Student: The target is a PAS domain-containing protein from Nocardiaceae: MRSDRATTLHDGSGALAFYNSACSNLLGYDSGELALLGSSAVLHPADTEALADATARAYAALDGSADARLRLVHKDGGAVEVDLELSRVQVGDRRYLLVESTPVAPAA

The starting binder is a nanobody, numbered sequentially along its chain: QVQLVETGGGLVQPGGSLRLSCTASGFNVSDYYSTWYRQAPGKQRELVAVISPTNNPTNYTDSVRGRFTISRDNTKNMVYLQMNSLKPEDTAVYYCNVIGKGSWGQGTQVTVSS

All structures and outcomes here are computed, and none is measured.

In the first trial, is any binding benefit predicted from D to Y at position 31, Y to S at 33 and N to I at 59?

Tutor: None. The combination is a large predicted liability. In the starting binder, CDR1's D31 grazes target P45 and Y33 rests on target S40 and A41, while CDR2's N59 hydrogen-bonds to the backbone of target L36. Serine lacks the ring and isoleucine cannot make that bond, but the variant has no reliable pose to show which matters.

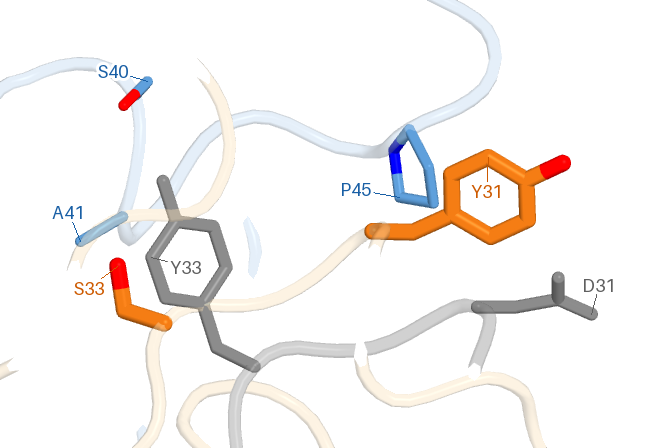
Y to S at 33 and D to Y at 31 near target S40, A41 and P45, with old side chains gray, new ones orange and target residues blue. Only one of the repeated predictions is pictured each time, with dashes for its possible hydrogen bonds; the discussion ignores those that don't recur across predictions.

Student: Tell me whether G to S at position 100 leaves predicted binding better or worse.

Tutor: Neither; it looks about equal. This CDR3 glycine skims target V73 and G77, and serine settles against V73 without apparent benefit. The starting binder remains the working design.

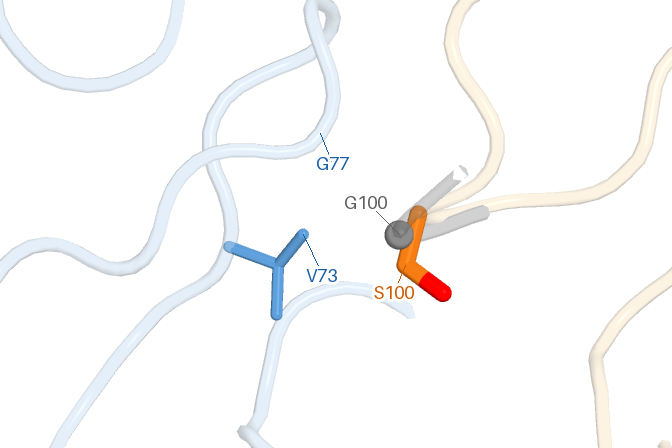
G to S at 100, with target V73 and G77.

Student: Do Y to R at position 33 and G to N at 100 make the modelled binder stickier?

Tutor: No, far less sticky, and its placement is uncertain. Arginine puts a flexible, charged chain where a ring covered target S40 and A41, and asparagine may crowd target V73. Either could be responsible.

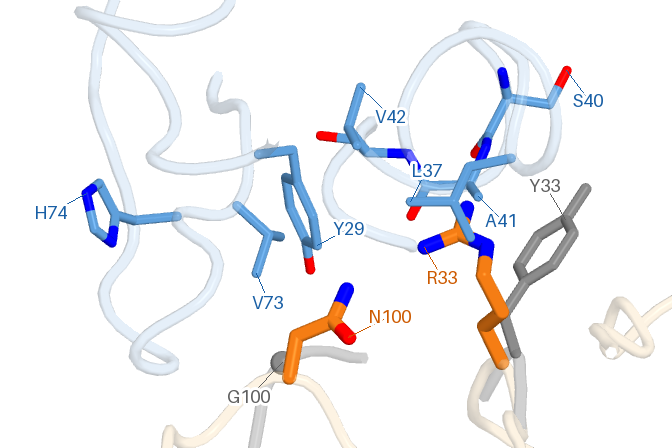
Y to R at 33 and G to N at 100, laid onto the earlier pose near target S40, A41 and V73.

Student: How should I to V at position 99 rank against the working design in predicted binding?

Tutor: Above it, so this becomes the working design. CDR3's I99 leaned on target Y29, whereas valine lightly touches target Y29, L37, A41 and V73. Perhaps the shorter side chain fits this mostly hydrophobic patch more comfortably.

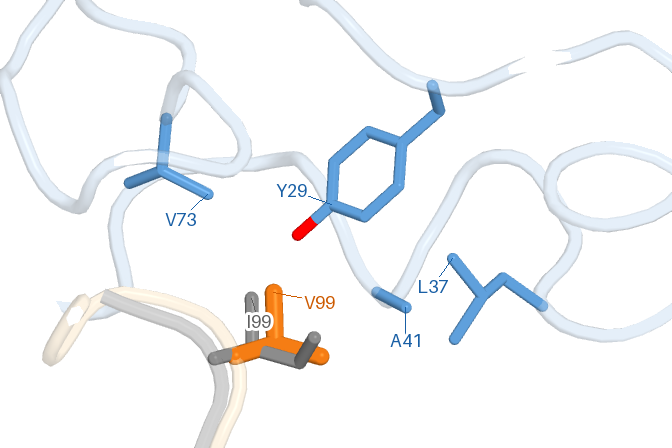
I to V at 99, with target Y29, L37, A41 and V73.

Student: Is it true that K to A at position 101 would leave binding unaffected?

Tutor: No, predicted binding drops, so lysine stays. Both residues only brush target G77, and the contacts don't explain the loss.

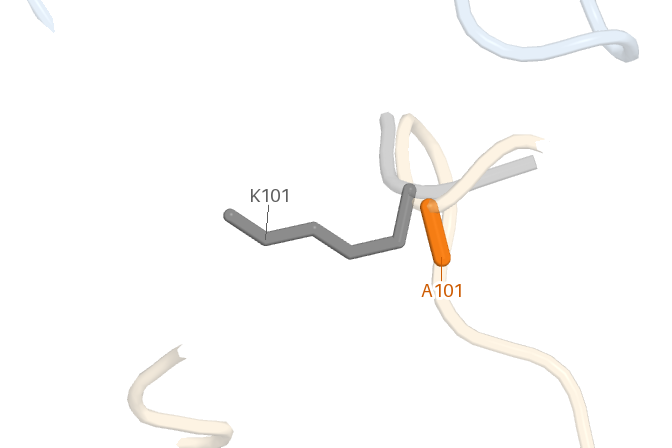
K to A at 101, with no target residue close enough to draw.

Student: Rate Y to F at position 32, V to T at 50 and G to R at 102: helps, hurts or neutral?

Tutor: Together they hurt predicted binding badly, leaving no dependable pose. Binder Y32 lay against target P45, V50 against target L36 and L37, and G102 near target K75, D76 and G77. A polar threonine beside leucines or a bulky arginine beside that loop could be costly, though neither is tested alone.

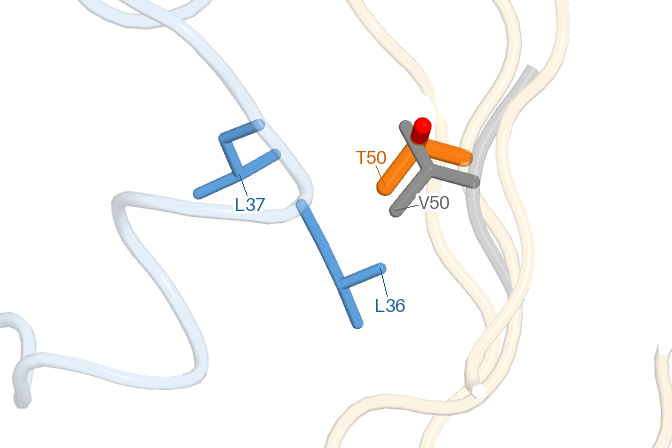
V to T at 50, with target L36 and L37.

Student: Any predicted benefit from D to Q at position 31, V to A at 99 and G to E at 102?

Tutor: None; they are a major liability, and the pose is unresolved. Binder D31 only grazed target P45. Alanine may underfill the patch V99 reached, and glutamate could bring negative charge near target D76, but these are guesses.

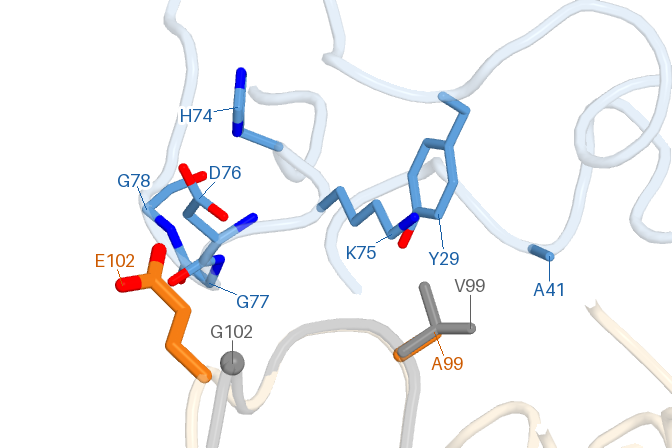
V to A at 99 and G to E at 102, laid onto the earlier pose near target Y29, A41, K75 and D76.

Student: Do D to V at position 31, Y to W at 32 and S to A at 34 leave predicted binding better or worse?

Tutor: Better, and all three join the working design. Valine presses against target P45, which aspartate hardly reached, and tryptophan keeps tyrosine's contact with that proline. Position 34 makes no lasting contact either way. Nonpolar cover plausibly suits the proline ring, although the credit belongs to the set.

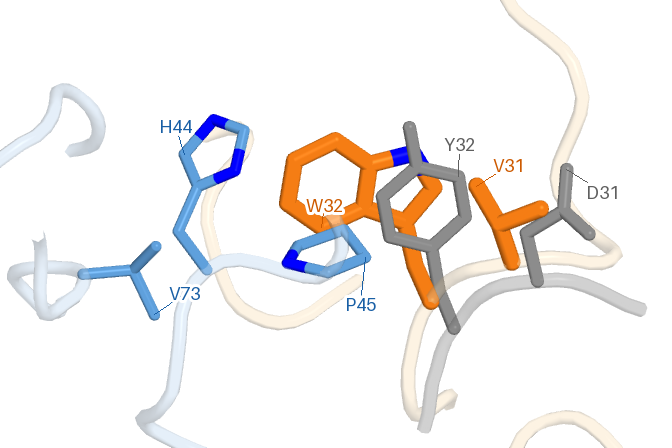
Y to W at 32 and D to V at 31, with target H44, P45 and V73.

Student: Are V to F at position 31 and G to L at 102 expected to make the binder stickier?

Tutor: No, much less sticky. Phenylalanine loosens the contact with target P45, while leucine now sits against target D76. A nonpolar group is a poor partner for a carboxylate, so either mutation might contribute.

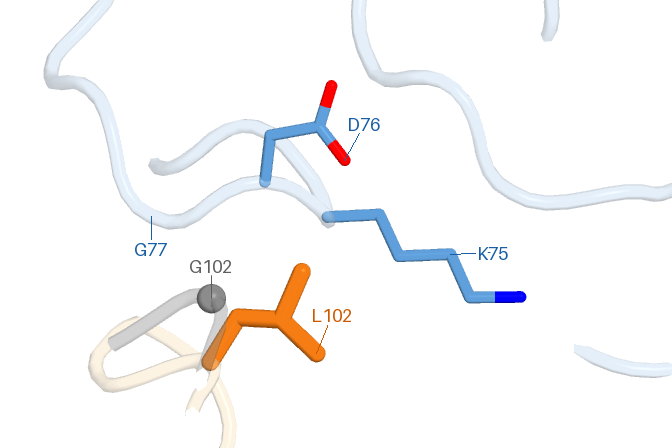
G to L at 102, with target K75, D76 and G77.

Student: Where does T to G at position 54 rank in predicted binding?

Tutor: Level with the working design, which keeps threonine. Neither residue at this CDR2 position steadily touches the target, which fits the indifference.

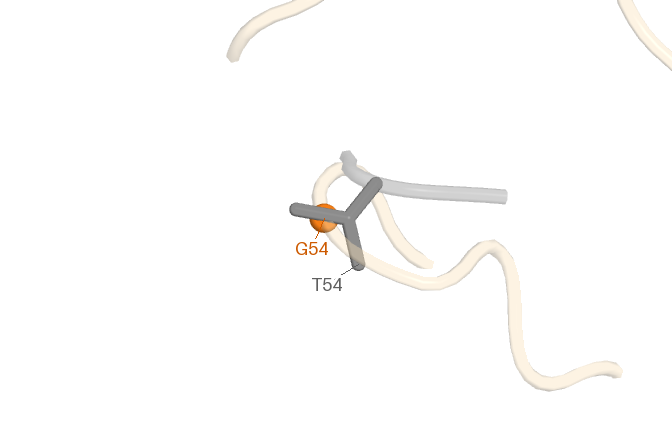
T to G at 54, with no target residue within drawing range.

Student: Would N to S at position 28 and V to I at 29 leave binding unaffected?

Tutor: No, predicted binding rises, and both are carried forward. Neither position holds a target contact before or after. They might influence CDR1's shape, but the contacts offer no explanation.

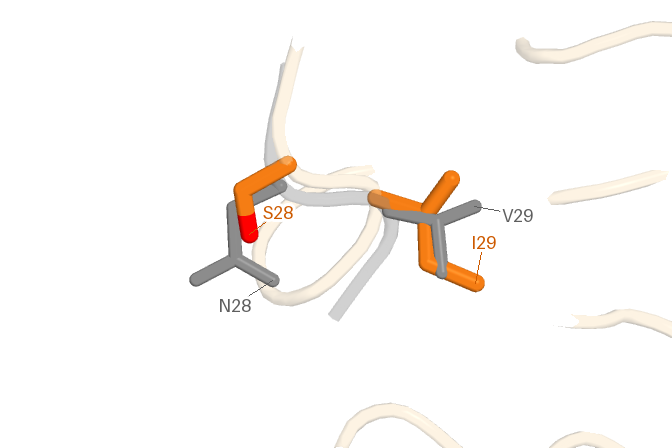
N to S at 28 and V to I at 29, with no target residue near enough to show.

Student: Does W to I at position 32 help, hurt or do neither?

Tutor: It hurts greatly in the prediction. Isoleucine loses tryptophan's hold on target P45, and binder V31 loses its own. Binder V99 gains contact with target A41, without making up the loss. Hydrophobicity alone seems insufficient here; the broad ring may also help position its neighbor.

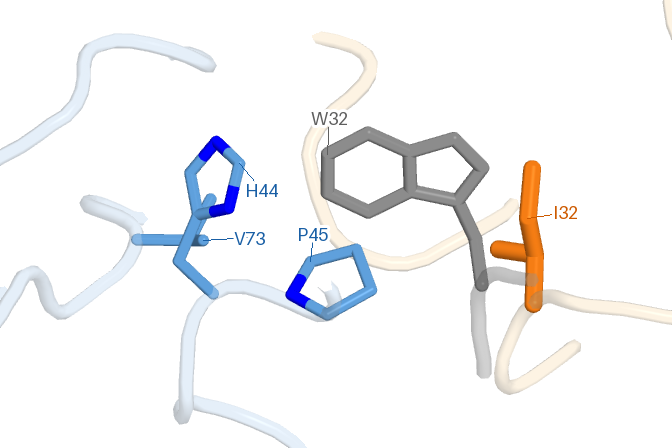
W to I at 32, with target H44, P45 and V73.

Student: Is any benefit expected from Y to G at position 33 and N to R at 59?

Tutor: None. They are a severe predicted liability. Glycine gives up the packing on target S40 and A41. Arginine still lies against target L36, but its hydrogen bond goes to the backbone of L37 instead of L36. Losing the ring is a plausible cause, though the shifted bond may matter too.

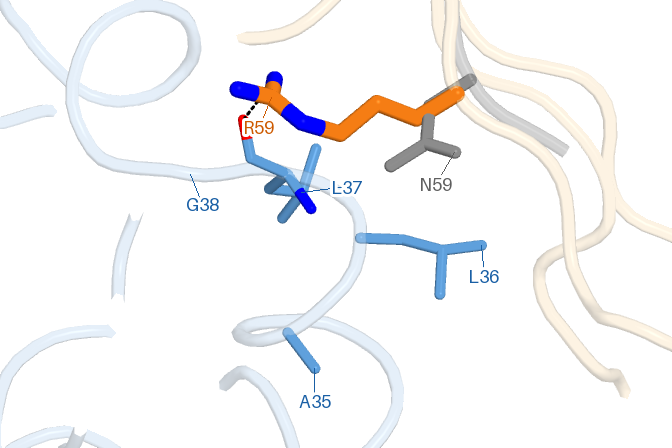
N to R at 59, with target A35, L36, L37 and G38.

Student: Tell me whether Y to I at position 33 and G to A at 102 make modelled binding better or worse.

Tutor: Far worse. Isoleucine keeps target A41 but loses S40, and alanine presses against target D76, which glycine only skirted. Reduced cover of the helix, crowding of the loop or both could explain it.

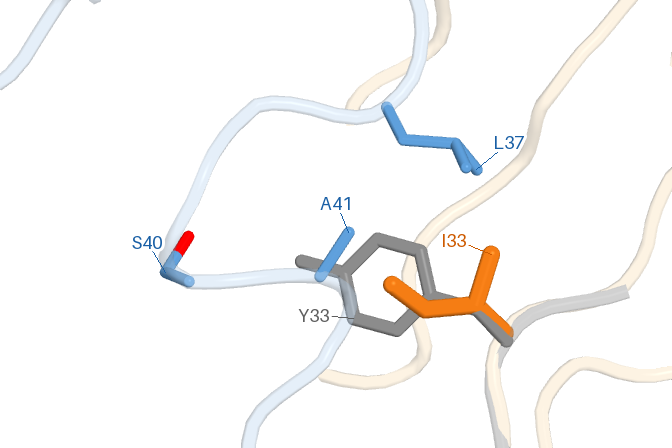
Y to I at 33, with target L37, S40 and A41.

Student: Do V to I at position 31, W to Y at 32 and T to G at 54 make the predicted binder stickier?

Tutor: No, less sticky. Positions 31 and 32 both still meet target P45, and 54 stays out of contact. Since that glycine made little difference alone, I suspect a subtly poorer fit around the proline.

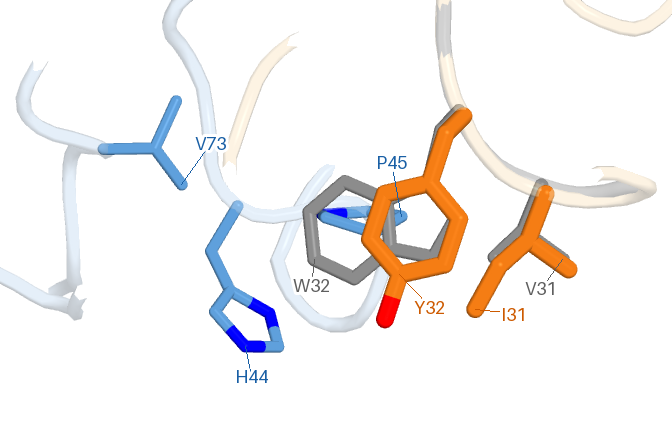
W to Y at 32 and V to I at 31, with target H44, P45 and V73.

Student: How should G to P at position 100 with G to W at 102 rank in predicted binding?

Tutor: Far below the working design, with no trustworthy pose. Binder G100 lay close to target Y29, V73, H74, G77 and G78, and G102 to target K75, D76 and G77. Proline restricts the backbone and tryptophan needs room, so either might disrupt this close approach.

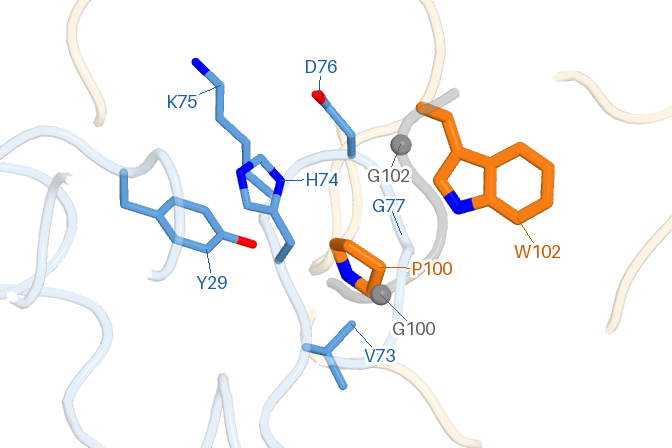
G to P at 100 and G to W at 102, with target Y29, V73, H74, K75, D76 and G77.

Student: Which design is best overall?

Tutor: The working design with S28, I29, V31, W32, A34 and V99. It is predicted to bind far better than the starting binder, with a confidently modelled interface: QVQLVETGGGLVQPGGSLRLSCTASGFSISVWYATWYRQAPGKQRELVAVISPTNNPTNYTDSVRGRFTISRDNTKNMVYLQMNSLKPEDTAVYYCNVVGKGSWGQGTQVTVSS

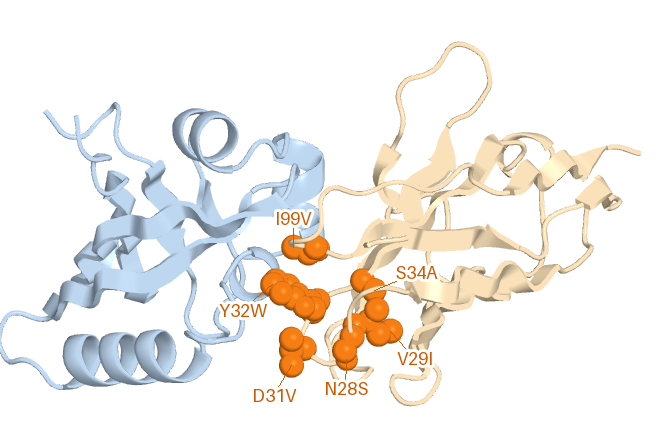
The final complex, target pale blue and binder pale orange, with side chains that differ from the start as orange spheres.

Student: What does this target want from a binder?

Tutor: The predictions favor nonpolar cover for target P45, from a compact valine at 31 and a broad tryptophan at 32, with Y33 lying over target S40 and A41. Binder L47 and V50 supply hydrophobic packing against target L36 and L37. Framework Y37 hydrogen-bonds to target E33, and N59 to the backbone of target L36. L47 and Y37 are never varied, so their roles rest on the structure alone.

The predictions also prefer valine to isoleucine at 99 and lysine to alanine at 101, tolerate serine at 100, and favor S28 and I29 as a pair. They argue most directly against trading the ring at 32 for isoleucine. Replacing Y33 or G102 also looks unwise: every such variant fares far worse, although each carries other mutations too.